# Shaping a nanobody against a putative Se/S carrier protein

The target is a putative Se/S carrier protein-like domain-containing protein from Bacillota.

Target sequence, possibly a single domain: MSSILAVFRSRAQTLDYVMRLKSNGINAAAVSTPREANVGCGLSAKIGTYDLARARNVLAYCNRSAFVGFFRVENNCGRTYVYPV

Starting nanobody, numbered sequentially along the chain: EVQLLESGGGEVQPGGSLRLSCAASGFTFSDYYMSWYRQAPGKQREWVSVIDSEGSAAYAESVKGRFTISRDNAKNTLYLQMSSLRAEDTAVYYCAKGKEIITLDDDYWGQGTLVTVKP

Predicted starting complex, target first:
Amino acid sequence: MSSILAVFRSRAQTLDYVMRLKSNGINAAAVSTPREANVGCGLSAKIGTYDLARARNVLAYCNRSAFVGFFRVENNCGRTYVYPV
Amino acid sequence: EVQLLESGGGEVQPGGSLRLSCAASGFTFSDYYMSWYRQAPGKQREWVSVIDSEGSAAYAESVKGRFTISRDNAKNTLYLQMSSLRAEDTAVYYCAKGKEIITLDDDYWGQGTLVTVKP
């Protein structure tokens, strides 16, 4: 199972982004940032991989001054892999 | 058992203030994201604000700068301070508990408290 994280250096910006995603009909949650990402404030917006294009569009309307990037997260054989996308 | 009990609603004049409270029990309050929603007559329920376990908050654009969410973890209570109230703020306000950190769907809802802003 894989997912997309939007990572910010600000918890407030993360929460704002999650709220905006949900208001646009995108399933989203705030989750702990995996240590494998090695960036951010410890909180990230989690979205499904099929929603990435829509999620990028929503970000354009948000305060993104602390935005780090989008990352794909994959779990394979008990290990977590994190890739920029 | 999770219980959320909202209070503090009432009638106010435009420009007035109210403070809503939500008494929480049945879970470790300090671990969870907590939210306020509202539902105006004939409209869908909408997000108002969310606060995480550390006190970081976000707001719907329509209330930003006028409403302040806060929590008192010692009292297991969530608050919404509402200022500069407008007729469009008339709604039933609901307290909600997230499933984990924050939910795709909130797990539990209170009964709601009515806020009426007189025209």

All structures and effects on binding here are a prediction model's presumably reasonable guesses, not measurements.

## Side chains in CDR2 and CDR3

Problem: What does A58V do in the binder's CDR2?

Solution: It ranks worse, so the start remains the reference, the best design so far. Neither version can be placed reliably on the target, leaving no contacts to explain the result.

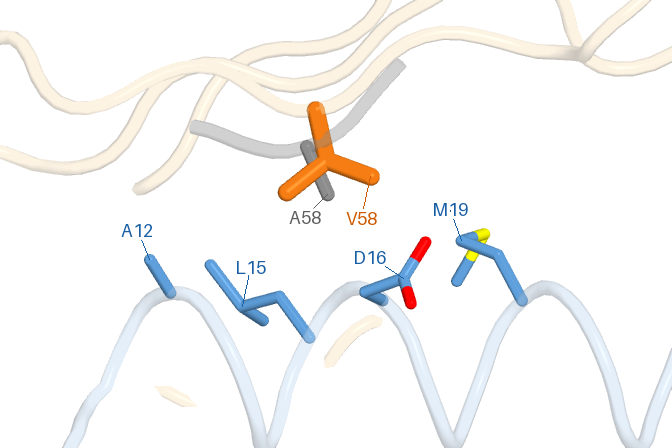
A58V, with the old side chain gray, the new one orange, and target A12, L15, D16 and M19 blue. These views use one predicted model apiece and draw its polar contacts as dashes; the discussion ignores those that don't recur across predictions.

Problem: Does removing a CDR3 side chain with I102G matter?

Solution: The mutation is predicted to be neutral and is not kept. G102 grazes target A30, but the reference's placement is too uncertain for a comparison.

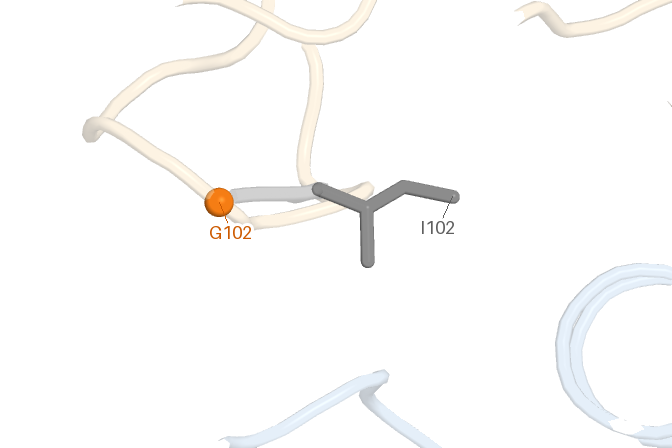
I102G, with the old binder laid onto the new pose and no target residue near enough to draw.

Problem: How does S56N fare in CDR2?

Solution: It is predicted to diminish binding and is dropped. An amide replaces a small hydroxyl, but neither design docks convincingly, so the cause is unclear.

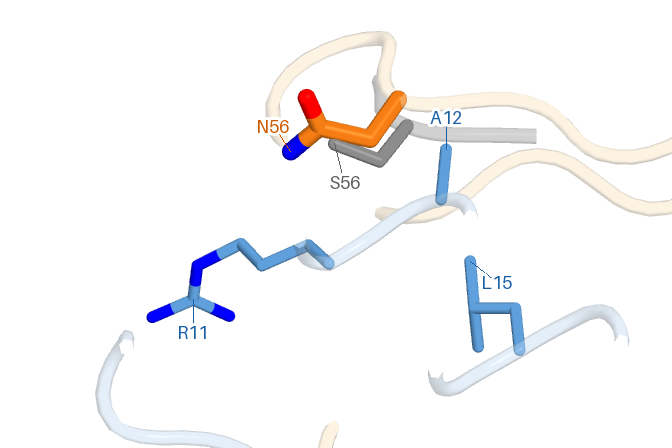
S56N beside target R11, A12 and L15.

Problem: What if CDR2 gives up an aromatic ring through Y59L?

Solution: The variant ranks about the same, and the reference stays. The binding mode is unresolved with either residue.

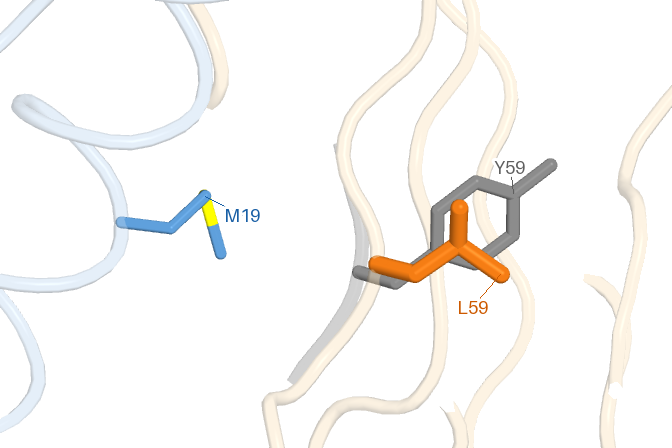
Y59L beside target M19.

## CDR1 and its neighbouring loops

Problem: What comes of removing a hydroxyl from CDR1 with Y33F?

Solution: This design is predicted to bind more tightly and becomes the reference. The previously uncertain binder now has a defined position, with F33 against target L15 and L43. These leucines plausibly suit a plain ring better than one whose hydroxyl needs water or a polar partner.

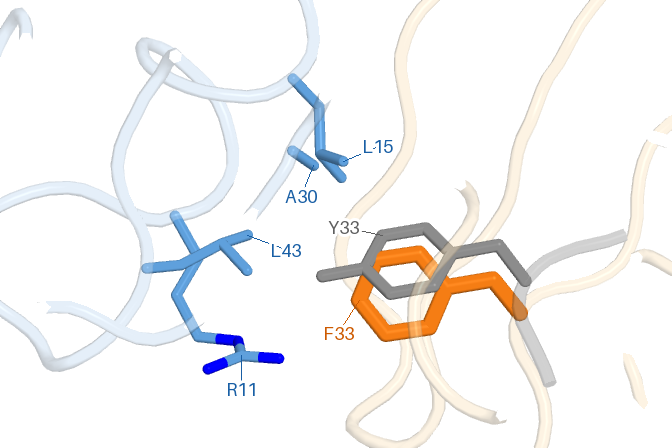
Y33F among target R11, L15, A30 and L43.

Problem: How does trading charge for a hydrophobic side chain, D52L, play out in CDR2?

Solution: It is a predicted loss, so D52 stays. The aspartate forms a salt bridge with target R11 and rests against target L15, whereas the leucine variant has no reliable placement. The charge pair probably helps anchor the loop.

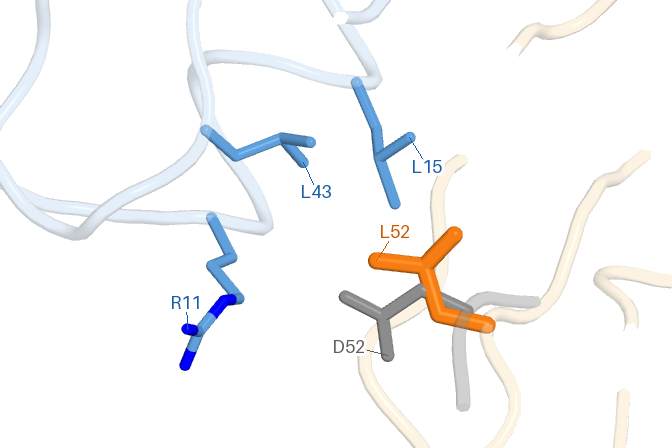
D52L near target R11, L15 and L43.

Problem: What happens when F33Y in CDR1 accompanies S56Y in CDR2?

Solution: The pair ranks far worse and is discarded. In the reference, F33 meets target L15 and L43 while S56 lies against target R11; with both tyrosines, docking becomes uncertain. The earlier Y33F trial suggests the restored hydroxyl contributes, but the share due to S56Y is unknown.

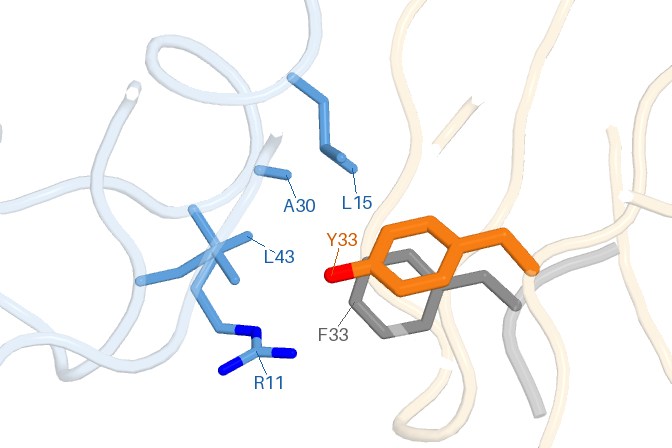
F33Y among target R11, L15, A30 and L43.

Problem: Does trimming CDR3 with I102V make a difference?

Solution: Predicted binding is essentially unchanged, and the reference stands. I102 sits against target A30 and V31, which the shorter valine only brushes. That packing seems to contribute little.

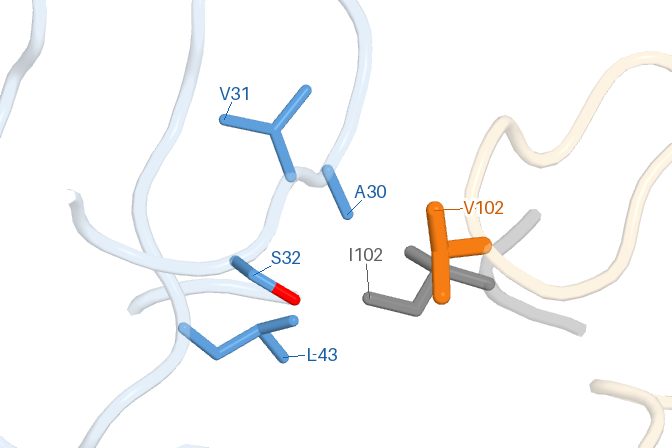
I102V beside target A30, V31, S32 and L43.

Problem: What does an extra negative charge, S53D, do in CDR2?

Solution: It is predicted to boost binding and is carried forward. S53 only skims target R11, while D53 forms a salt bridge with it. Arginine's broad, positive tip can engage several carboxylates, which may explain the benefit. Elsewhere, binder W47 gains contact with target K22, and binder V50 and A58 with target M19.

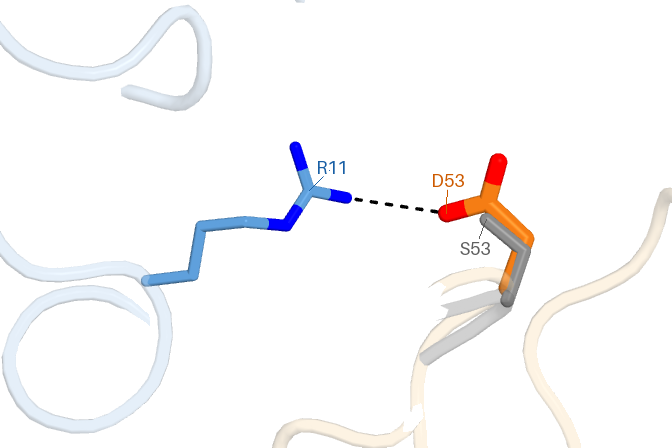
S53D beside target R11.

## CDR3 along the target's strand and helix

Problem: How does the polar mutation I102Q fare in CDR3?

Solution: It ranks worse and is set aside. I102 has no consistent target contact in the current reference. Q102 hydrogen-bonds to target S32, and binder L104 gains packing against target V18 and A30, so the contacts do not explain the predicted loss.

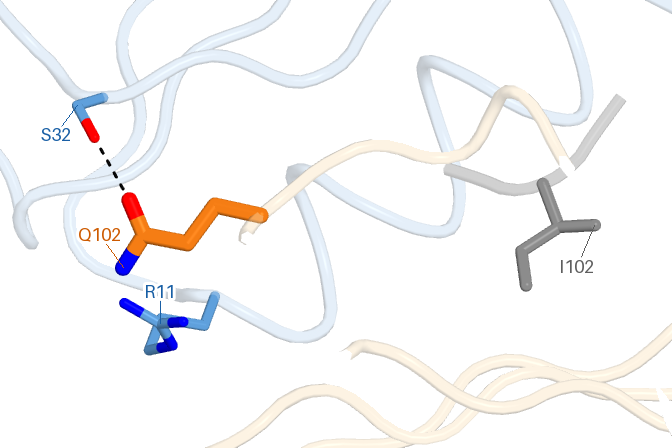
I102Q near target R11 and S32, with the old binder overlaid on the new pose.

Problem: What about I102Q together with its CDR3 neighbour T103S?

Solution: The combination is a predicted gain and becomes the reference. Unlike the isoleucine, Q102 hydrogen-bonds to target S32 and leans on target L43. T103 lightly touches target K22 and A28, while S103 has no lasting contact. Binder L104 gains packing with target L15, V18 and A30, although binder V50 loses target L15 and M19, and binder A58 also loses M19.

Because I102Q alone ranks worse, T103S makes the difference in this background, perhaps by letting the loop settle differently. Its effect without Q102 is untested.

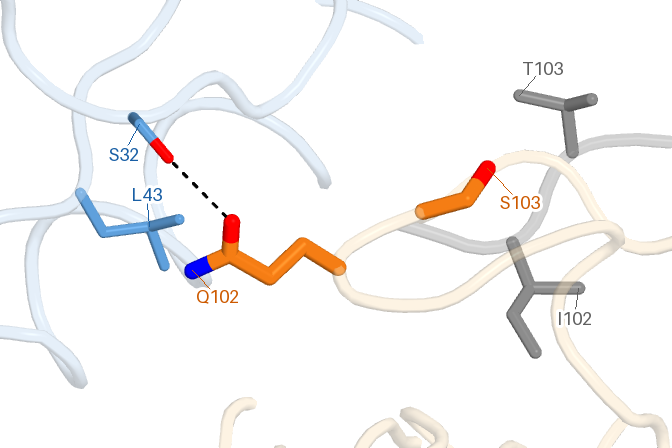
I102Q and T103S near target S32 and L43, with the old binder overlaid on the new pose.

Problem: What does an aromatic ring, L104F, bring to CDR3?

Solution: The variant is predicted to bind far more weakly, so leucine stays. Both residues contact target L15, V18 and A30. Binder V50 and A58 regain target M19, but binder D105 loses its salt bridge to target K22. Fitting the rigid ring may disturb the adjacent part of the loop.

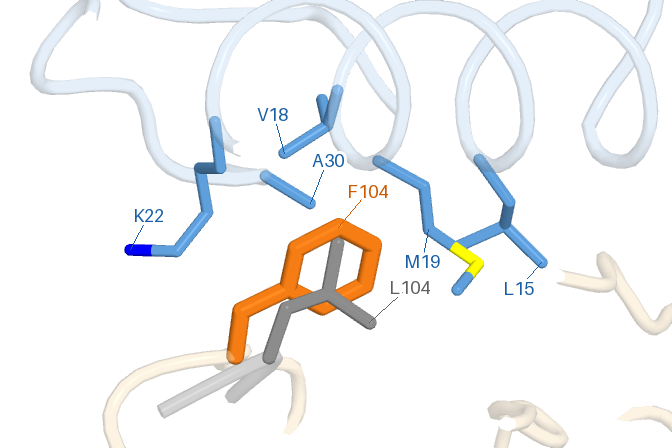
L104F among target L15, V18, M19, K22 and A30.

Problem: How does L104W compare at the same position?

Solution: It ranks far worse than the reference and is dropped. Where leucine meets target L15, V18 and A30, tryptophan lies against V18, M19 and K22 and makes a backbone-to-backbone hydrogen bond with A30. Some packing appears elsewhere, but binder Q102 loses its hydrogen bond to target S32, and binder W47 and S56 lose target M19 and A12, respectively. The bulky ring seems to fit only at the expense of other contacts.

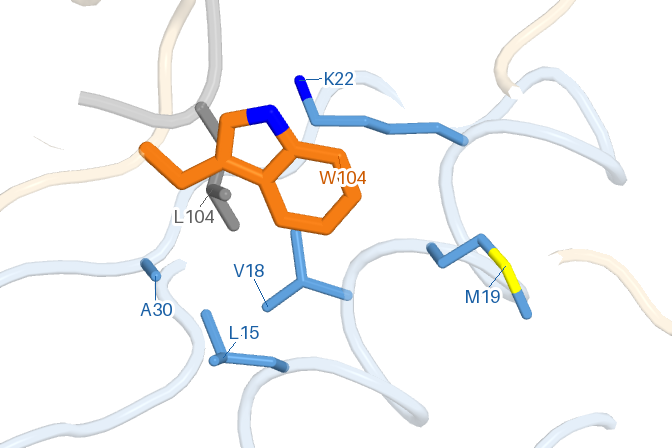
L104W among target L15, V18, M19, K22 and A30.

Problem: Does lengthening a CDR3 acid with D105E change anything?

Solution: The mutation is predicted to be deleterious and is not kept. D105 forms a salt bridge with target K22, whereas E105 merely grazes target K22 and N27. With the charge unchanged, the likely issue is where the longer side chain puts it.

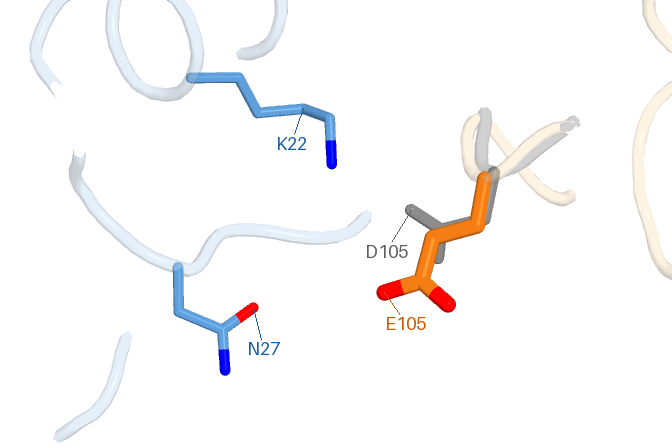
D105E beside target K22 and N27.

## Around target L15 and M19

Problem: What follows from enlarging two CDR2 residues, A57T and A58Y?

Solution: The result is a large predicted loss, and both alanines stay. A57 brushes target A12 and L15, while T57 makes no stable contact. Y58 keeps the alanine's contacts with target L15 and D16 and adds M19.

However, the binder shifts. Despite new packing elsewhere, its D52 loses target L15, and its S56 loses target R11 and A12. Added bulk may displace CDR2, though neither mutation can be blamed individually.

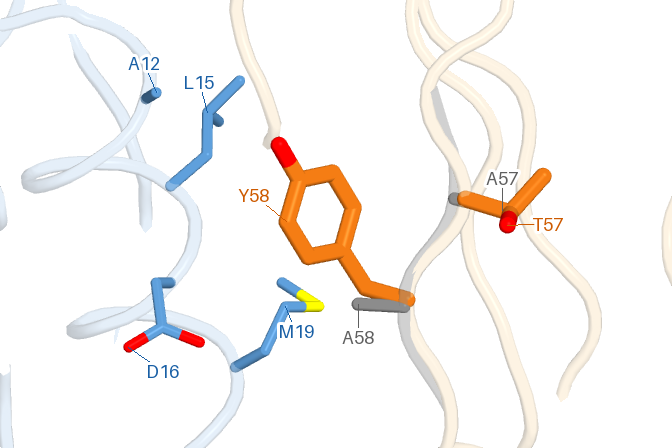
A57T and A58Y near target A12, L15, D16 and M19, with the old binder overlaid on the new pose.

Problem: How does L104M fare in CDR3?

Solution: It is predicted to be beneficial and becomes the reference. M104 retains leucine's contacts with target L15, V18 and A30 and also reaches M19. A flexible, unbranched side chain can probably follow this hydrophobic surface more closely than leucine, without the disruption seen with rings.

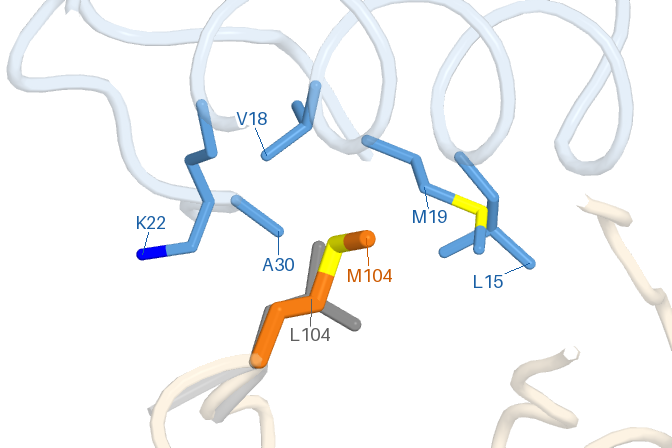
L104M among target L15, V18, M19, K22 and A30.

## The whole interface

The best design carries Y33F, S53D, I102Q, T103S and L104M. It ranks far better than the start, and its interface is predicted with confidence.

Final sequence: EVQLLESGGGEVQPGGSLRLSCAASGFTFSDYFMSWYRQAPGKQREWVSVIDDEGSAAYAESVKGRFTISRDNAKNTLYLQMSSLRAEDTAVYYCAKGKEIQSMDDDYWGQGTLVTVKP

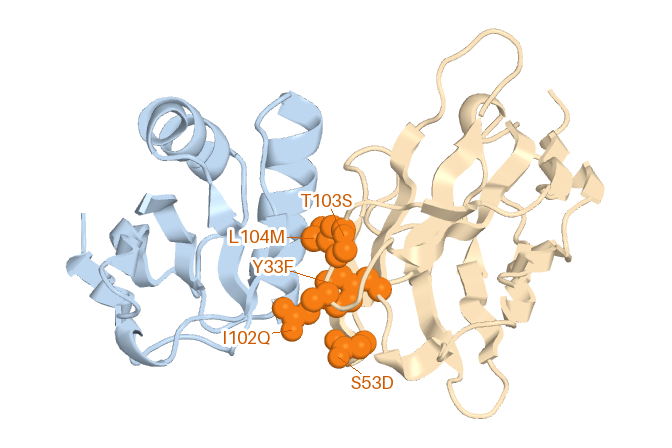
The final complex, with the target pale blue, the binder pale orange, and side chains that differ from the start as orange spheres.

The predictions favor hydrophobic packing bordered by matched charges. On the binder, that means phenylalanine at 33 against target L43, and methionine at 104 across target L15, V18, M19 and A30. Glutamine at 102 reaches target S32, but is favored only alongside serine at 103.

Binder D52, D53 and E54 form salt bridges with target R11, and binder D105 with target K22. The framework also takes part: W47 covers target M19 and K22, E61 pairs with target R20, and K64 pairs with target D16 while lying close to the like-charged R20. No trial tests these framework residues or E54.

The predictions argue against tyrosine at binder position 33, aromatic rings at 104, leucine in place of D52 and a longer acid at 105. They also favor keeping S56, A57 and A58 small where CDR2 meets the target's helix, since every trial that enlarges them, alone or with another mutation, ranks worse.